Varying a nanobody against Cys-tRNA(Pro)/Cys-tRNA(Cys) deacylase

A phenylalanine stood out at this site on bacterial Cys-tRNA(Pro)/Cys-tRNA(Cys) deacylase, its ring carried on a loop between a strand and a helix with acidic side chains. The binder facing it was a nanobody of 120 residues. Nothing here was measured, so every structure and binding outcome is a prediction.

Target sequence: MAKAKKTNVIRKLDQQKIPYTEMTLPEDFTAHSSEDVAEILGINPDQQFKTLVTHGKSKDHYVFLVPVNHELDLKLAAAAVGEKNIHMIAQKDLEPLTGYIHGGCSPIGMKKAFPTIIDASAQNYETIIFSAGKRGFLVEAPVNDLEKVIAQLDFADILF

Starting nanobody: QLQLVESGGGLVQPGGSLRLSCEASGFTVSSYNMAWYRQAPGKQRELVAFITPRGRAFYADSVKGRFTISRDNAKNTVYLQMNSLRPEDTAIYYCAKLNRGKRSDDEQYWGKGTPVTVSS

Numbering runs sequentially along each chain and follows no antibody scheme. In the starting model, binder F50 and F58 of CDR2 lay against target F29 and I40, while binder T52, R54 and R56 met the acidic patch formed by target D36 and E39. CDR3 reached target P26 and T21.

The T52N, Q108I mutant honestly looked like a step backward in predicted binding. Binder T52 had hydrogen-bonded to target E39, whereas Q108 in CDR3 had no stable partner. The mutant could not be placed reliably, so a disturbed hydrogen bond was only a possible cause, and neither substitution could be blamed alone. The starting nanobody remained the working design.

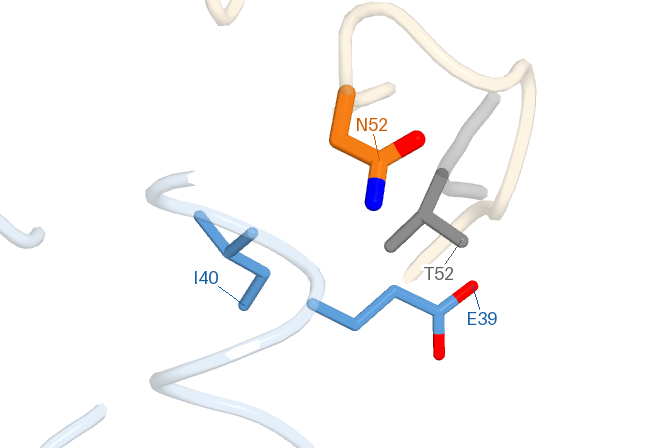
T52N is shown near target E39 and I40, with the old side chain gray, the new one orange and target residues blue. In every panel, a dashed line is a polar contact in that particular model; the description keeps to bonds found in a majority of the models.

Next came R100V, whose predicted binding was stronger than that of the working design. This CDR3 arginine had only grazed the target from E39 to G42, while valine settled against target P26. A compact nonpolar group probably suited the proline ring better than a long charged chain with no firm salt bridge. R100V was carried forward.

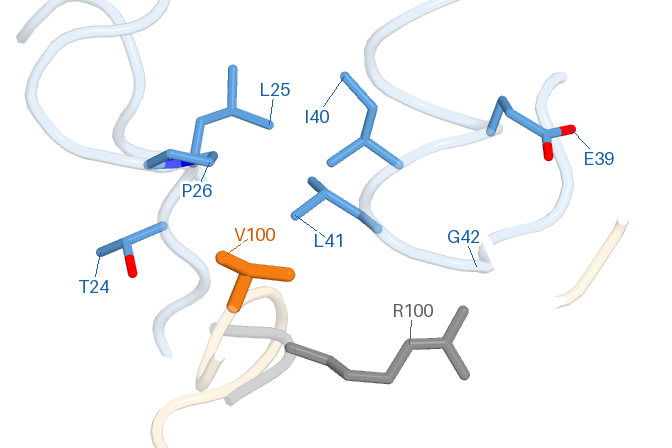
R100V is shown among target T24 to P26 and E39 to G42.

Compared with the working design, the binder carrying G101Y showed a gain in predicted affinity. Glycine in CDR3 had hardly engaged the target, but tyrosine rested on target T21 and M23 and hydrogen-bonded to the backbone of L41. Backbone hydrogen bonds also appeared between binder V100 and target T24, and between binder K102 and target E22. Either the ring or the removal of a flexible glycine could have helped the loop pair with the target strand. G101Y was kept.

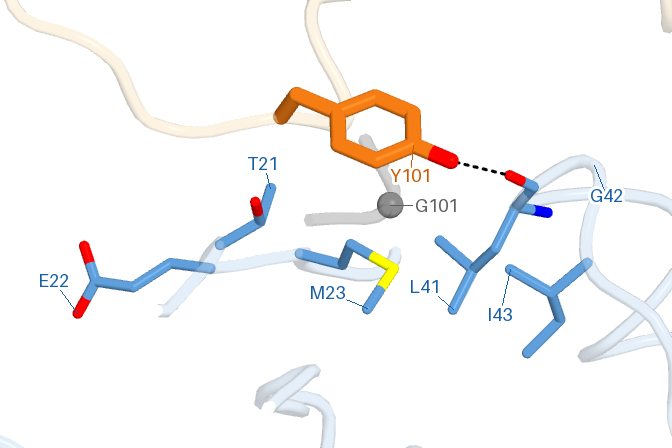
G101Y is shown near target T21, M23 and L41, with the old binder laid onto the new pose.

The Y101A mutant looked like a wash in the prediction. Alanine gave up the hydrogen bond to target L41 and only brushed T21 to M23, while binder R103 gained a salt bridge to target E140. That bridge may have compensated, but the result also suggested that replacing glycine had mattered more than adding a ring. Tyrosine stayed.

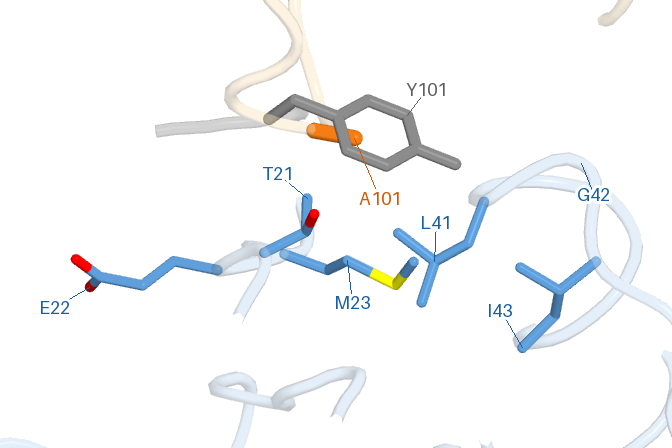
Y101A is shown beside target T21 to M23 and L41.

For F58W, modelled binding was far weaker than that of the working design. The CDR2 phenylalanine had fitted among target F29, D36, E39 and I40, spanning loop and helix. Tryptophan may have been too bulky for that space, although the mutant's placement was too uncertain to show a clash. F58 was retained.

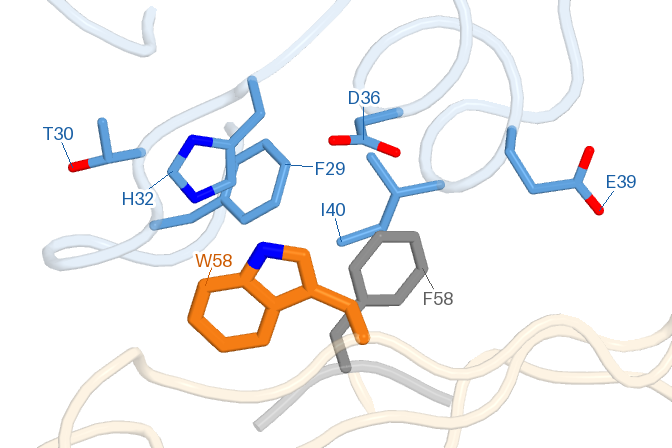
F58W is shown with target F29, D36, E39 and I40.

Relative to the working design, the binder with R54V and R56N in CDR2 showed a large loss of predicted affinity. Both positions still touched target E39, and asparagine hydrogen-bonded to it, but the salt bridge from position 56 to target D36 disappeared. Removing positive charge beside an acidic helix was the likely cost, though the share of each substitution was unknown. Neither was kept.

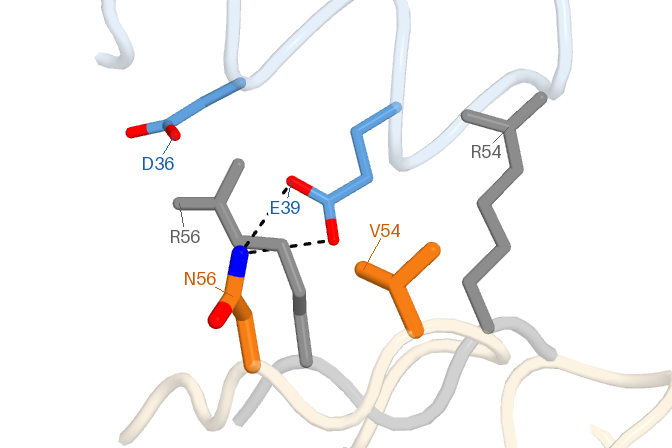
R54V and R56N are shown opposite target D36 and E39.

The N33I, R56K mutant looked like an improvement in computed binding. In CDR1, position 33 traded a hydrogen bond to the backbone of target I40 for nonpolar contact with that residue. Lysine at binder position 56 preserved both the salt bridge to target D36 and the contact with E39. Better burial of I40 with the charge intact was a plausible explanation, but the substitutions were not tested separately. Both entered the working design.

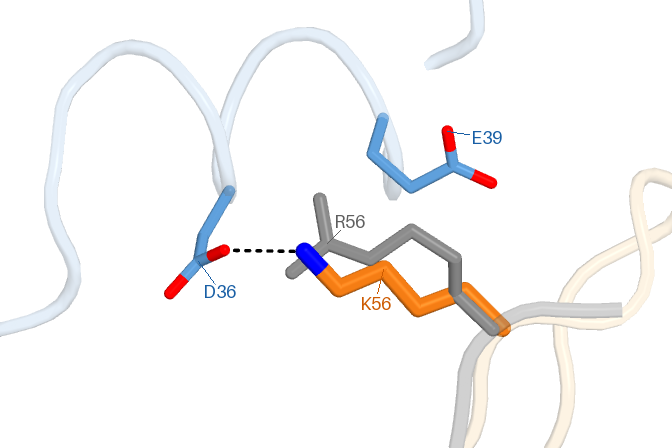
R56K is shown alongside target D36 and E39.

With Y101I, predicted binding was on par with that of the working design. Isoleucine still leaned on target M23 but could not hydrogen-bond to L41, and a salt bridge between binder K102 and target E22 was lost. As with alanine, the tyrosine hydroxyl appeared dispensable. The substitution was not adopted.

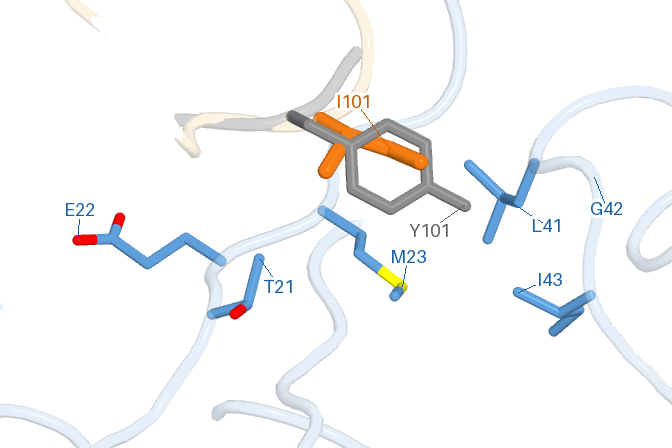
Y101I is shown near target M23 and L41.

Set against the working design, the binder carrying V100L showed essentially no change in predicted affinity. Leucine kept the backbone hydrogen bond with target T24 and the contact with L41, and also reached P26, which valine no longer did in this model. Either aliphatic side chain seemed adequate here, and an added contact did not guarantee a gain. Valine stayed.

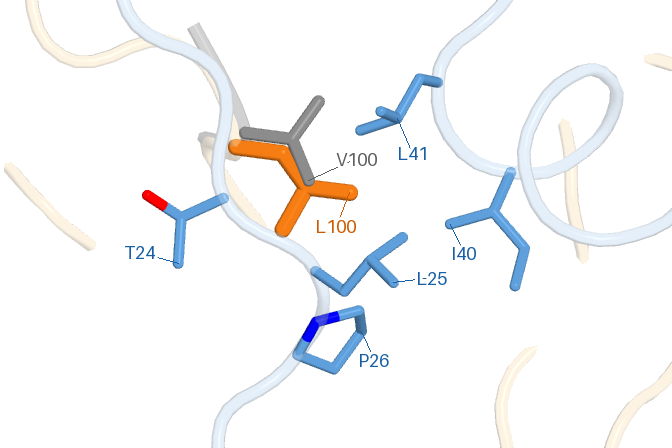
V100L is shown with target T24, P26 and L41.

Honestly, the Y101K mutant looked like a draw in modelled binding. Lysine lay against target M23, presumably through its hydrocarbon stem, while the hydrogen bond to L41 vanished and binder K102 lost its packing and salt bridge with target E22. The similar showing of tyrosine, alanine, isoleucine and lysine pointed to backbone shape as the main role of position 101. The working design was unchanged.

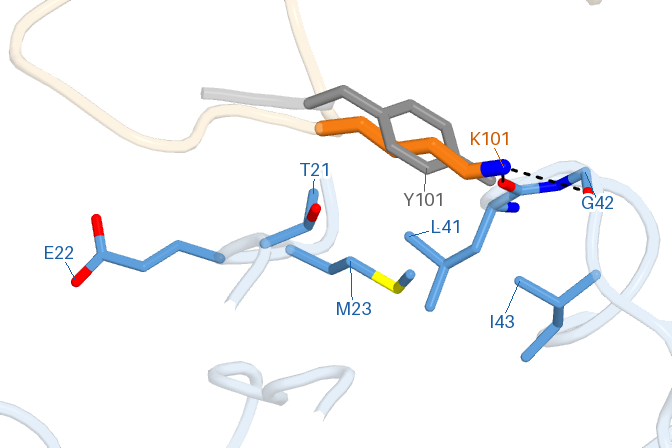
Y101K is shown next to target E22, M23 and L41.

In the case of F50Y, binding was predicted to be much weaker than that of the working design. The CDR2 ring still contacted target P26, F29 and I40, although binder F58 lost touch with target E39. So small a change did not explain so large a drop. One possibility was that the added hydroxyl was costly to bury among nonpolar groups. Phenylalanine was retained.

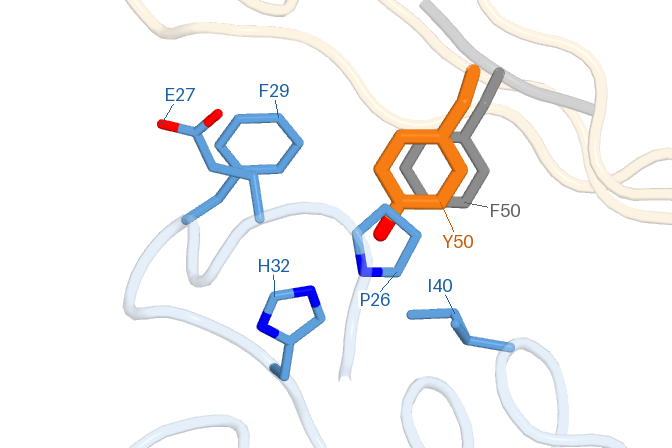
F50Y is shown among target P26, F29 and I40.

Compared with the working design, the binder bearing F58K suffered a steep fall in predicted affinity. No dependable model of its complex emerged, so the fate of the contacts with target F29, D36, E39 and I40 was unclear. Lysine might have seemed a match for the nearby acids, but together with the tryptophan result, this suggested a need for a nonpolar ring of phenylalanine's size. F58K was dropped.

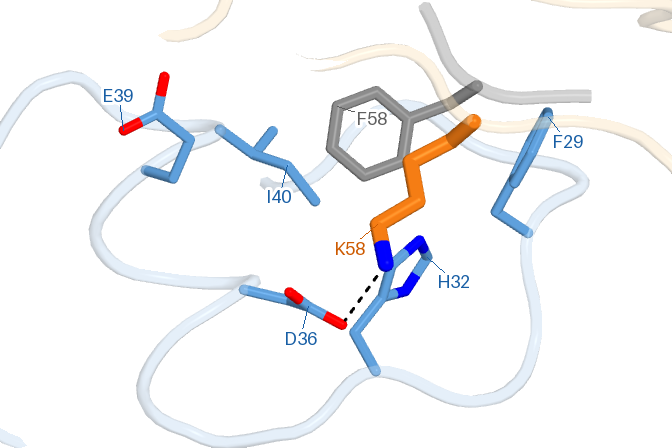
F58K is shown near target F29, D36, E39 and I40.

The F50H, Y59R mutant looked like a long step backward in the prediction. Binder F50 had nestled against target P26, F29 and I40, while Y59, also in CDR2, had only skimmed F29. The mutant's position on the target was uncertain. A more polar ring at position 50 would fit the F50Y result as a cause, but the arginine could also have contributed. Both substitutions were set aside.

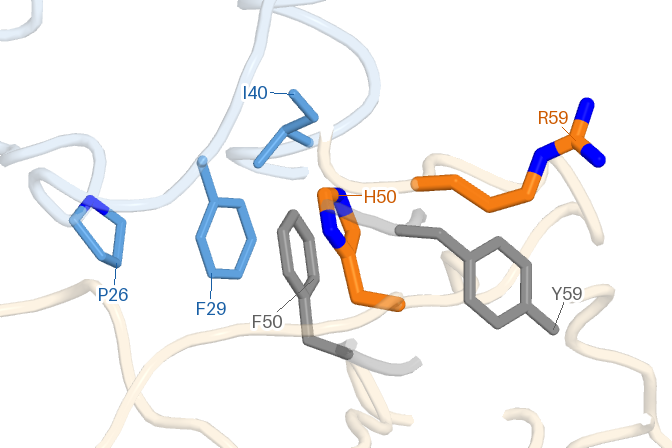
F50H and Y59R are shown with target P26, F29 and I40.

For K102I with S104E, both in CDR3, computed binding was stronger than that of the working design. Isoleucine gave up the salt bridge to target E22, kept the backbone hydrogen bond and packing there, and extended to T24 and F137. Binder position 104 had no lasting contact before or after. Elsewhere, binder T52 gained contact with target I40, and binder Y101 lost its hydrogen bond to target L41. Broader nonpolar coverage of the strands may have helped, though an indirect effect of the glutamate could not be excluded. Both were carried forward.

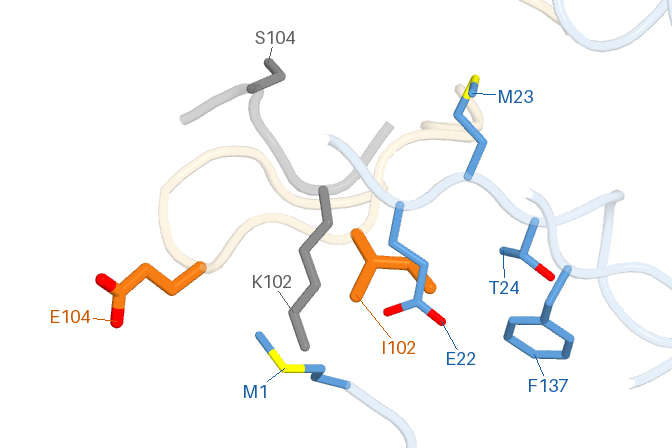
K102I and S104E are shown with target E22, T24 and F137.

Relative to the working design, the binder carrying P53V showed about the same predicted affinity. Neither proline nor valine at this CDR2 position held a contact with the target, which probably explained the tolerance. Binder framework residue Y37 came against target E27 without evident benefit. Proline stayed.

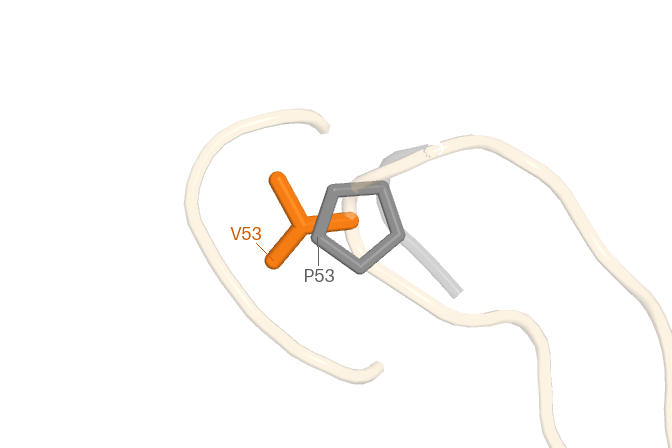
P53V is shown with no target residue close enough to be drawn.

The best design overall combined N33I, R56K, R100V, G101Y, K102I and S104E. It was predicted to bind far better than the start, with moderate confidence in its modelled interface.

Final nanobody: QLQLVESGGGLVQPGGSLRLSCEASGFTVSSYIMAWYRQAPGKQRELVAFITPRGKAFYADSVKGRFTISRDNAKNTVYLQMNSLRPEDTAIYYCAKLNVYIREDDEQYWGKGTPVTVSS

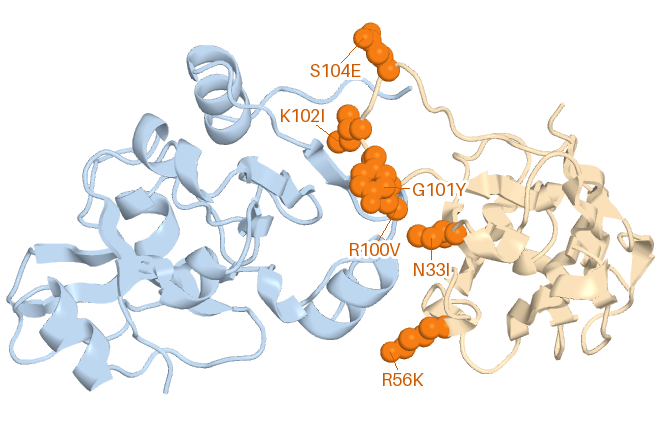
The whole final complex is shown with the target pale blue, the binder pale orange and side chains that differ from the start as orange spheres.

Taken together, the predictions favored phenylalanine at binder positions 50 and 58, covering the nonpolar patch of target P26, F29 and I40. Along the helix, they favored keeping binder T52 against target E39 and positive charges at 54 and 56 opposite target E39 and D36. Isoleucine at binder position 33 fared well in combination with K56.

In CDR3, they favored a backbone paired with target E22 and T24, with valine or leucine at 100, any of several residues other than glycine at 101, and isoleucine at 102, tested only alongside E104. They argued against arginine at 100, more polar rings at 50, a larger ring or lysine at 58, and removing both positive charges that faced the acidic helix.